# Exploring a minibinder's interface with a bacterial redoxin

The target, a bacterial redoxin domain-containing protein: MDRSAGDDRLGVAAPPFRFDAWLNSEPLSLEALEGRVVLVRWWTDTCPFCASSAPALRALHEEYAEDGLTLIGVFHPKAGREDPLDVARVQRAVEAREFRFPIAIDWNWRTGNLKDWWLTGPDRPATSVTFILDKSGVIRFVHPGMEYHDDGSGPHATCASDMGRIRAAIERLLAE

The starting 64-residue binder: MSEEIEELRREAEAELARWRAENGRPPPVVYIYASDGSPVVIPLDPGRTNPLLERALELRERAR

Folding the sequences together gives this model.
Amino acid sequence: MDRSAGDDRLGVAAPPFRFDAWLNSEPLSLEALEGRVVLVRWWTDTCPFCASSAPALRALHEEYAEDGLTLIGVFHPKAGREDPLDVARVQRAVEAREFRFPIAIDWNWRTGNLKDWWLTGPDRPATSVTFILDKSGVIRFVHPGMEYHDDGSGPHATCASDMGRIRAAIERLLAE
Amino acid sequence: MSEEIEELRREAEAELARWRAENGRPPPVVYIYASDGSPVVIPLDPGRTNPLLERALELRERAR
């Protein structure tokens, strides 16, 4: 996996949020989040990378929310995206993963918000991308859609290395 | 269209109040944007038909 995928977004102000709906919080805007570090992760219920990364998202939220991190999980359907917005499906996926952080829905993501943030760029390896924004809403870190988690045993050394890079980025940006 | 949205908002707020009174806590909710860009708060009732949610989604689809 090319870990430089997304380098073209570094240093660029994040586009405004244009999501369809919100769970677990009132709607958020980048203007309202000024002064906080923001992690935005696109995920879906049918993606194995998203399933293996679910504990990592819970951990990051629990570890850093009181220190100034806002973590936003953005649901985007792969299967069924031509159907009307299915809130019950998203709610079930959120409950199954015990996500307590804000959840946004990007239902028509190929023409919507993920397009603005990601799909207009070159050679994107996945749609389950993570962005970390500094306190001014500027993209400072991109994880291009591979899994990350704390288990580094055996074949998982890369996943643990990526999780360490994510924690370091959050801590650096919180200290700025 | 704005009268239908305002009626939905009032009914959803009444249902939220009933939930809170019966359970001592608010129910889970979804925020869905109306055609005027303002959010409407819809109570979620897990595992059941949700007429308010269906109406909110129908109004959203008509406005698209």

The target site runs from Phe19 to Pro27, including a short strand, and takes in loop residues 81–85 and Asn108, plus helical Val87 and Gln91. The binder's first strand pairs with the target's backbone at Trp22, while its second helix lies against target Asp20, Leu85 and Val87.

All structures and outcomes here are computed, not measured. Each variant is built on, and compared with, the best design so far: the incumbent.

## 1. What does p.Arg60His do?

Binder Arg60, in the second helix, forms a salt bridge with target Asp20 and touches Leu85. Predicted affinity increases, and this variant becomes the incumbent. His60 hydrogen-bonds to Asp20, which also gains a backbone hydrogen bond with binder Tyr33 and a salt bridge with binder Arg64. The shorter side chain may let these neighbors approach.

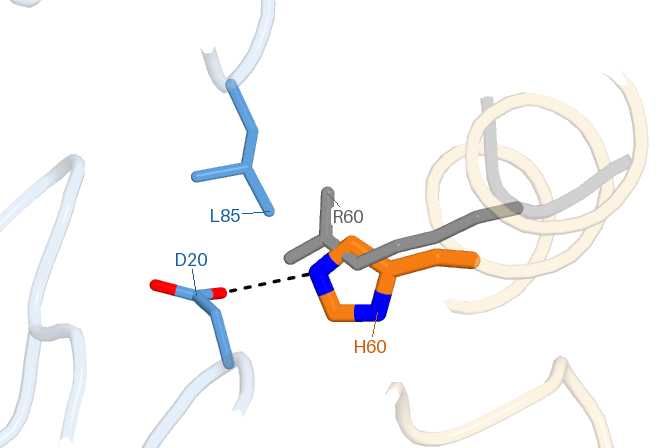
p.Arg60His beside target Asp20 and Leu85, with the old side chain gray, the new one orange and target residues blue. Here and below, any dashes link polar atoms that lie close in one sampled model; only those that persist from model to model count as bonds in the text.

## 2. How does p.Tyr33Phe/p.Arg64Asp fare?

Binder Tyr33, in a loop, touches target Phe19 and Pro27 and hydrogen-bonds to Asp20 and Trp22; Arg64 pairs with Asp20. The variant scores below the incumbent. Phe33 retains only packing against Trp22 and Pro27, and Asp64 has no lasting partner. Lost polar contacts or added negative charge near Asp20 could be responsible.

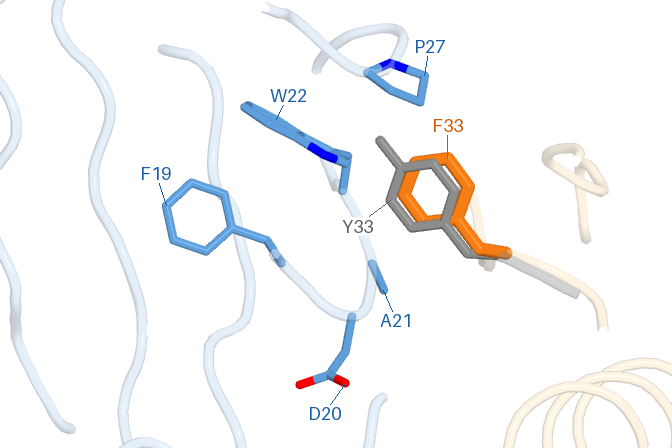
p.Tyr33Phe with target Phe19, Asp20, Trp22 and Pro27.

## 3. What about p.Arg64Asn?

This substitution alone replaces the binder's terminal arginine, a salt-bridge partner of target Asp20. Computed binding holds about level, and the incumbent stays. Asn64 makes no stable contact, suggesting that the bridge contributes little.

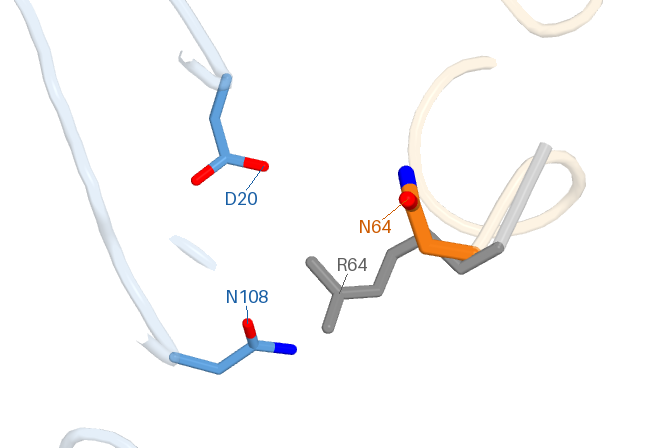
p.Arg64Asn near target Asp20 and Asn108.

## 4. What follows from p.Val30Tyr/p.Ile32Val/p.Glu54Ala?

On the binder's first strand, Val30 rests against target Leu23 and Val87, while Ile32 grazes Asp20, Ala21 and Val87. Helical Glu54 has no regular partner. Predicted affinity decreases sharply, and the variant cannot be placed reliably on the target. Crowding by Tyr30 is plausible, but there are no dependable contacts to check.

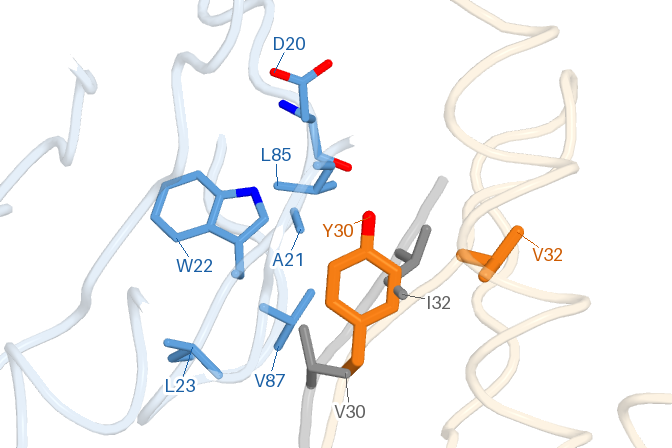
p.Val30Tyr/p.Ile32Val laid onto the earlier pose, near target Ala21, Leu23 and Val87.

## 5. Does p.Ala34Val/p.Pro43Leu matter?

Neither binder residue, Ala34 in a loop or Pro43 in the second strand, keeps contact with the target. Computed binding goes up, and both substitutions are carried forward. The new side chains also stay off the target. Binder His60 gains packing on target Leu85, while Tyr33 loses Trp22 and Arg64 loses its bridge. The contacts don't explain the gain, which may come through the binder's own shape.

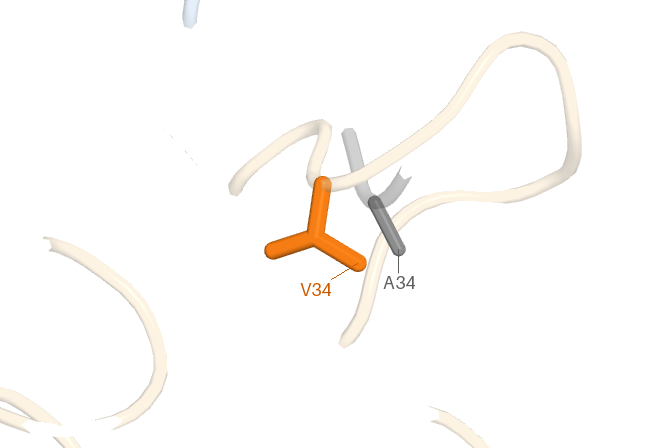
p.Ala34Val, with no target residue close enough to draw.

## 6. Where does p.Tyr33Ala/p.Leu57Met/p.His60Gln land?

Binder Tyr33 contacts target Asp20 and Pro27, helical Leu57 meets Leu85, and His60 engages both Asp20 and Leu85. This variant lands far below the incumbent in predicted affinity. Met57 keeps Leu85, but Ala33 only brushes Asp20 and Gln60 bonds to its backbone. The hold around Asp20 probably loosens, even though binder Arg64's bridge returns.

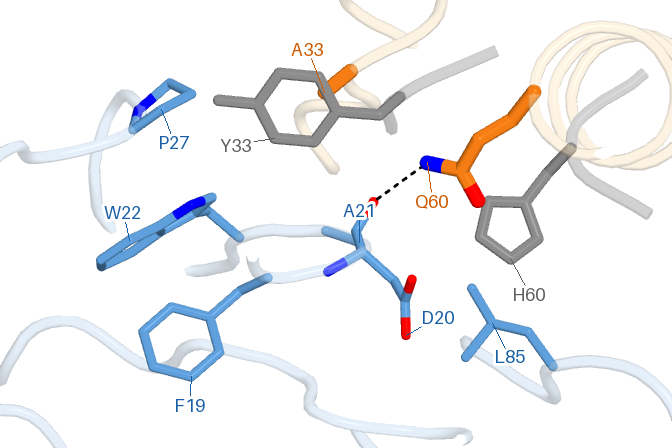
p.Tyr33Ala/p.His60Gln with target Asp20, Pro27 and Leu85.

## 7. What comes of p.Ile5Val/p.Val30Tyr/p.Leu44Pro?

Binder Ile5, in the first helix, is off the interface. Val30 touches target Leu23 and Val87, and loop residue Leu44 leans on Gln91. Computed binding goes down steeply. Tyr30 keeps valine's partners and reaches Gln91, while Pro44 loses contact. Both variants containing Tyr30 fare badly, hinting at limited room, although proline could also distort the loop.

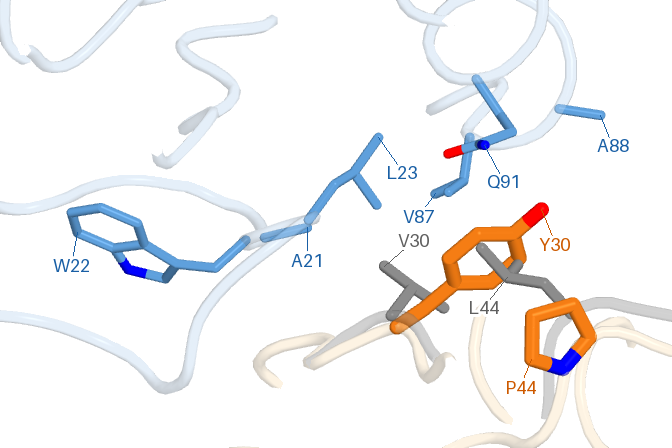
p.Val30Tyr/p.Leu44Pro near target Leu23, Val87 and Gln91.

## 8. What happens with p.Ile32Leu/p.Tyr33Leu/p.Leu53Lys?

Binder Ile32 skims target Asp20, Ala21 and Val87, Tyr33 holds Asp20 and Pro27, and helical Leu53 lightly touches Val87. The combination is expected to reduce affinity greatly. Leu32 remains peripheral and Leu33 preserves tyrosine's contacts, but Lys53 leaves Val87 and binder His60 loses Leu85. A charge at 53 may unsettle this hydrophobic patch.

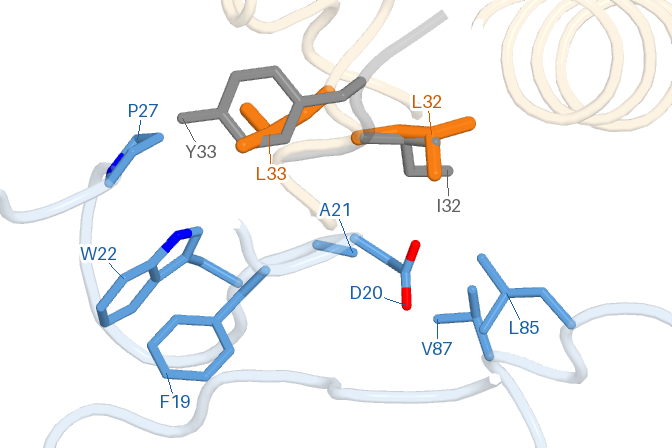
p.Ile32Leu/p.Tyr33Leu among target Asp20, Ala21, Pro27, Leu85 and Val87.

## 9. Does p.Gly47Asp make a difference?

Gly47 sits in a binder loop without a steady target partner. The variant scores about the same as the incumbent and is not kept. Asp47 finds no partner either, which probably explains the tolerance, though binder Tyr33 stops packing against target Asp20.

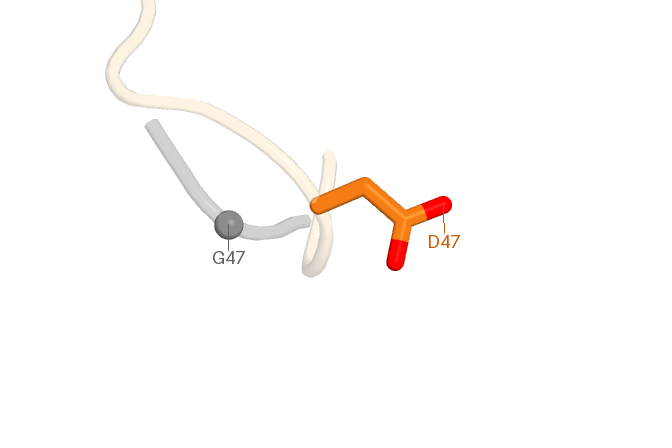
p.Gly47Asp, with no target residue within drawing range.

## 10. How does p.Glu13Ala/p.Tyr33Lys/p.Leu57Val compare?

Binder Glu13, in the first helix, makes no sustained contact. Tyr33 bonds to target Asp20 through its backbone and touches Pro27, while Leu57 sits against Leu85. Predicted affinity increases, and all three substitutions join the incumbent.

Lys33 keeps the Asp20 contacts but gives up Pro27. Val57 just reaches Pro84 and Leu85, and binder Glu61 gains a hydrogen bond to the Leu85 backbone. Lysine may suit its acidic neighbor, or valine may let the helix settle; their contributions cannot be separated.

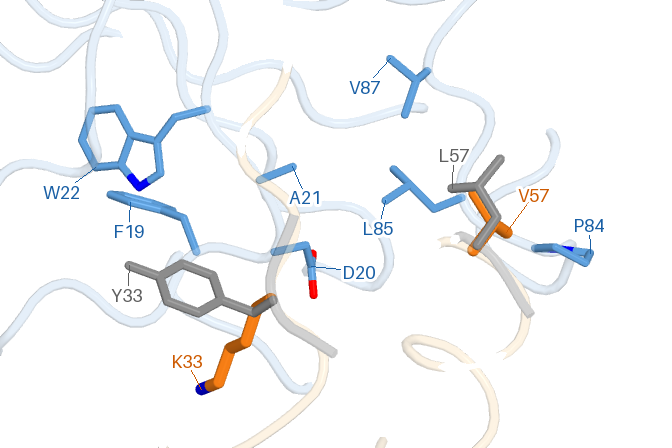
p.Tyr33Lys/p.Leu57Val with target Asp20, Pro84 and Leu85.

## 11. What does p.Leu44Phe change?

Binder Leu44 lies against Gln91 on the target's helix. With phenylalanine there, computed binding goes down. The ring touches Val87 and Ala88 as well as Gln91, so more contact does not help here. Its shape may fit less comfortably than leucine's.

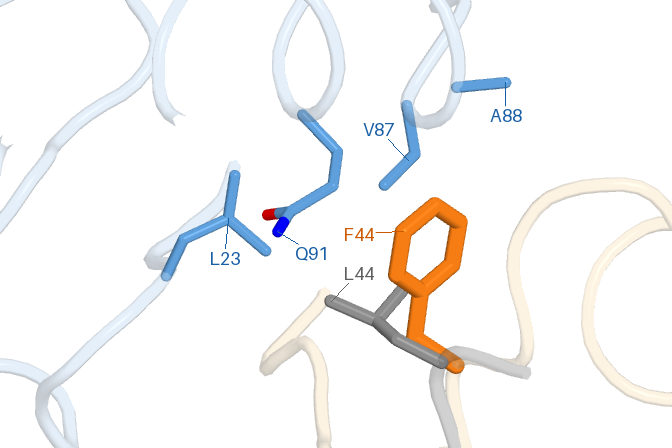
p.Leu44Phe beside target Val87, Ala88 and Gln91.

## 12. How does p.Val29Tyr turn out?

Val29, on the binder's first strand, makes glancing contact with target Trp22, Leu23 and Asn24. The variant scores far below the incumbent. Tyr29 is similarly marginal, skimming Trp22, Leu23 and Ser25. Contacts leave the loss unexplained, though a large ring could disturb the strand.

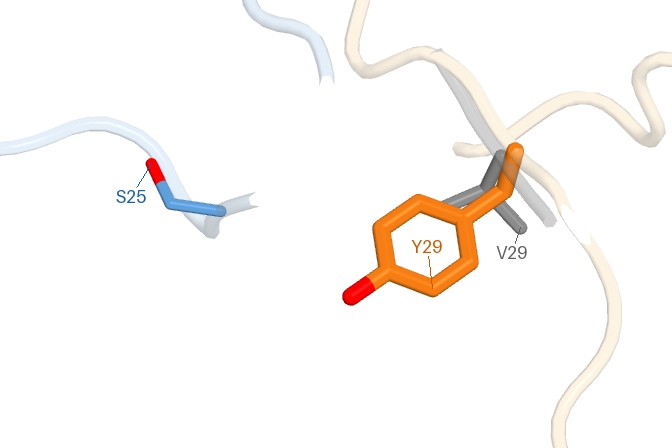
p.Val29Tyr next to target Ser25.

## 13. What is the effect of p.Val30Ala/p.Tyr31Ala?

Binder Val30 covers target Leu23 and Val87. Tyr31 pairs with the Trp22 backbone and lies along Ser25, Glu26 and Pro27. Predicted affinity decreases. The backbone bond survives, but Ala30 touches only Leu23 and Ala31 packs only against Pro27. New contacts elsewhere, including binder Ile32 on target Val87, apparently fail to repay the lost surface.

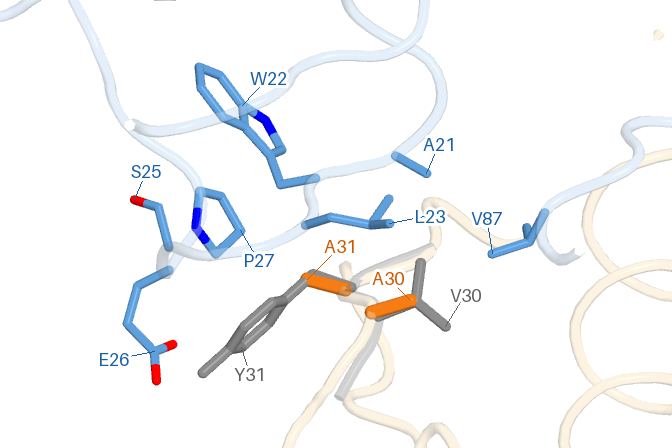
p.Val30Ala/p.Tyr31Ala with target Trp22, Leu23, Ser25, Glu26, Pro27 and Val87.

## 14. And p.Tyr31Met?

Here only binder Tyr31 changes, with its backbone bond to target Trp22 and its ring along Ser25–Pro27. Computed binding goes down markedly. Met31 keeps everything except Ser25, suggesting that tyrosine fits this loop particularly well. Why it costs more than the two alanines is unclear.

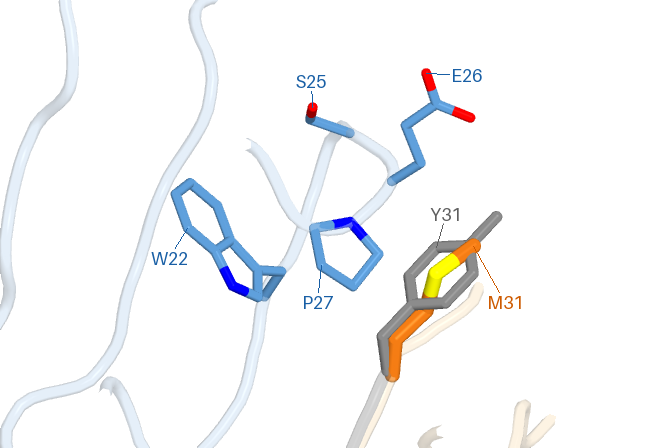
p.Tyr31Met against target Trp22, Ser25, Glu26 and Pro27.

## 15. What does p.Pro46Asp bring?

Binder Pro46, in a loop, only brushes target Gln91. Predicted affinity is essentially unchanged, so the incumbent stands. Asp46 comes close to the like-charged target Glu95, while binder Gly47 gains backbone hydrogen bonds to Gln91 and Arg92. Repulsion and new bonds may cancel.

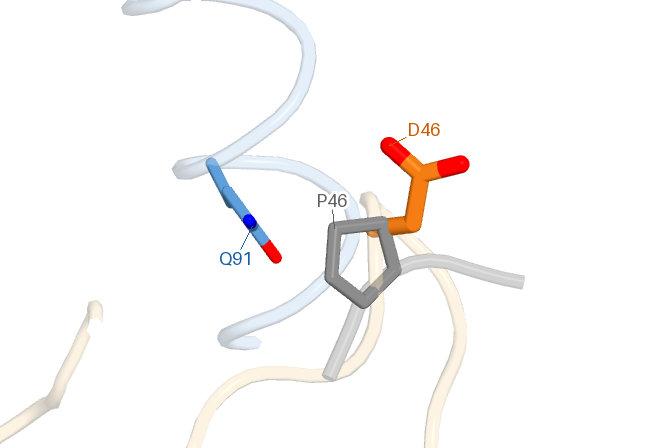
p.Pro46Asp near target Gln91.

## 16. How does p.Tyr31Phe/p.Leu44Glu perform?

Binder Tyr31 spans target Trp22 and Ser25–Pro27, and Leu44 meets Gln91. The pair is expected to reduce affinity substantially. Yet Phe31 keeps all of tyrosine's partners, and Glu44 touches both Val87 and Gln91. Either the missing hydroxyl or a charge beside hydrophobic Val87 might be to blame.

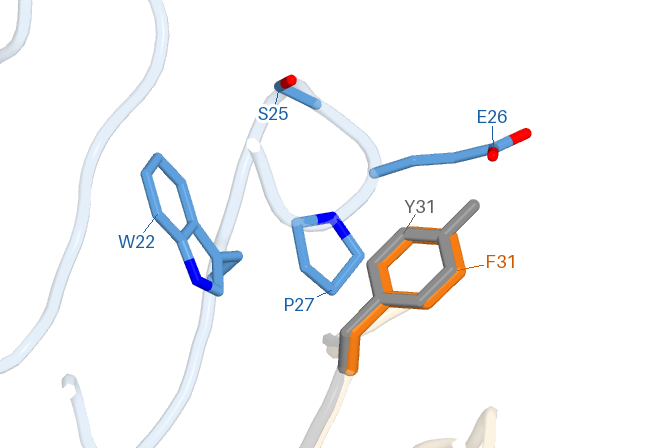
p.Tyr31Phe alongside target Trp22, Ser25, Glu26 and Pro27.

## 17. Where does p.Lys33Arg/p.Leu44Asp/p.Glu61Asp lead?

Binder Lys33 contacts target Asp20, Leu44 touches Gln91, and helical Glu61 rests on Pro84 while bonding to the Leu85 backbone. Computed binding drops sharply. Arg33 adds a salt bridge with Asp20 and a bond to the Phe19 backbone, and Asp44 bonds to Gln91, but the shorter Asp61 loses Leu85. That loss, or the acid at 44, may outweigh the additions.

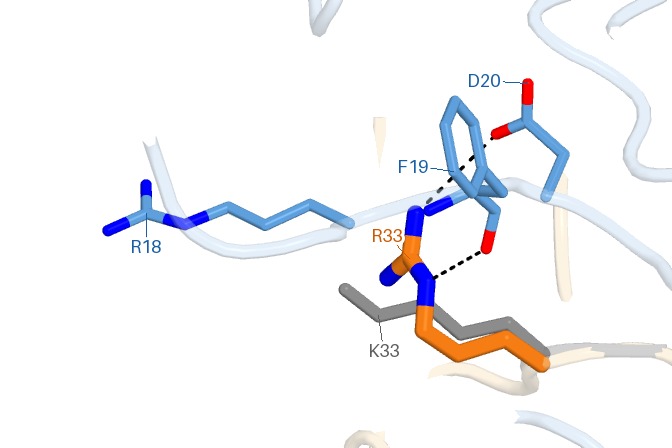
p.Lys33Arg with target Arg18, Phe19 and Asp20.

## 18. What results from p.Tyr31Ile/p.Leu53Val?

Binder Tyr31 pairs with target Trp22 and lines Ser25–Pro27, while Leu53 contacts Val87. The variant scores far below the incumbent. Val53 still meets Val87, but Ile31 misses Ser25, and binder Pro39 slips off target Pro27. As with methionine, a poorer fit to the loop seems likely, though Val53 may contribute.

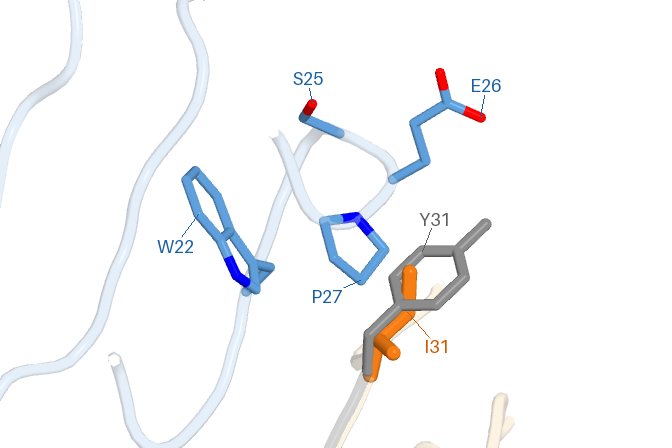
p.Tyr31Ile beside target Trp22, Ser25, Glu26 and Pro27.

## What this target wants

The best design is variant 10, carrying p.Glu13Ala/p.Ala34Val/p.Tyr33Lys/p.Pro43Leu/p.Leu57Val/p.Arg60His. Its predicted affinity is far above the starting binder's, and its interface is modelled with confidence.

Its sequence: MSEEIEELRREAAAELARWRAENGRPPPVVYIKVSDGSPVVILLDPGRTNPLLERAVELHERAR

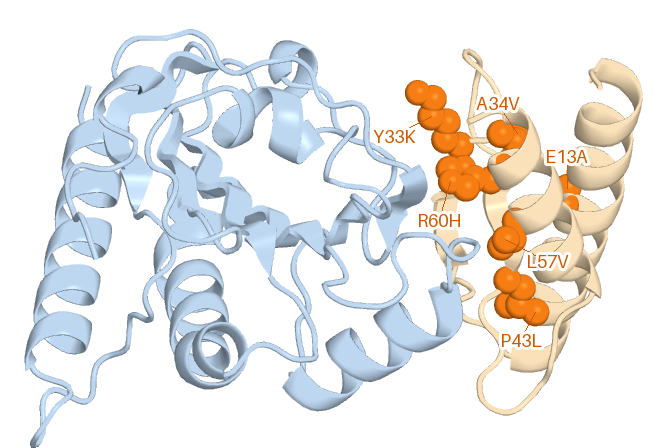
The final complex, with the target pale blue, the binder pale orange and side chains that differ from the start as orange spheres.

The predictions favor a binder whose backbone pairs with target Trp22 and Asp20 through positions 31 and 33. Tyrosine is preferred at 31, covering target Ser25–Pro27 with binder Pro39 nearby. Medium-sized aliphatic side chains suit the surface formed by target Leu23, Val87 and Gln91, as binder Val30, Leu44 and Leu53 illustrate.

Around target Asp20, the predictions favor histidine at binder position 60 and, with less certainty, lysine at 33. Glutamate at 61 has the length to reach the target's Leu85 backbone. The binder's terminal salt bridge appears dispensable, and positions 46 and 47 tolerate aspartate.

The predictions argue against replacing binder Tyr31 or installing aromatic rings at 29 and 44. Tyrosine at 30 and charges at 44 or 53 also look best avoided, although those appear only alongside other substitutions.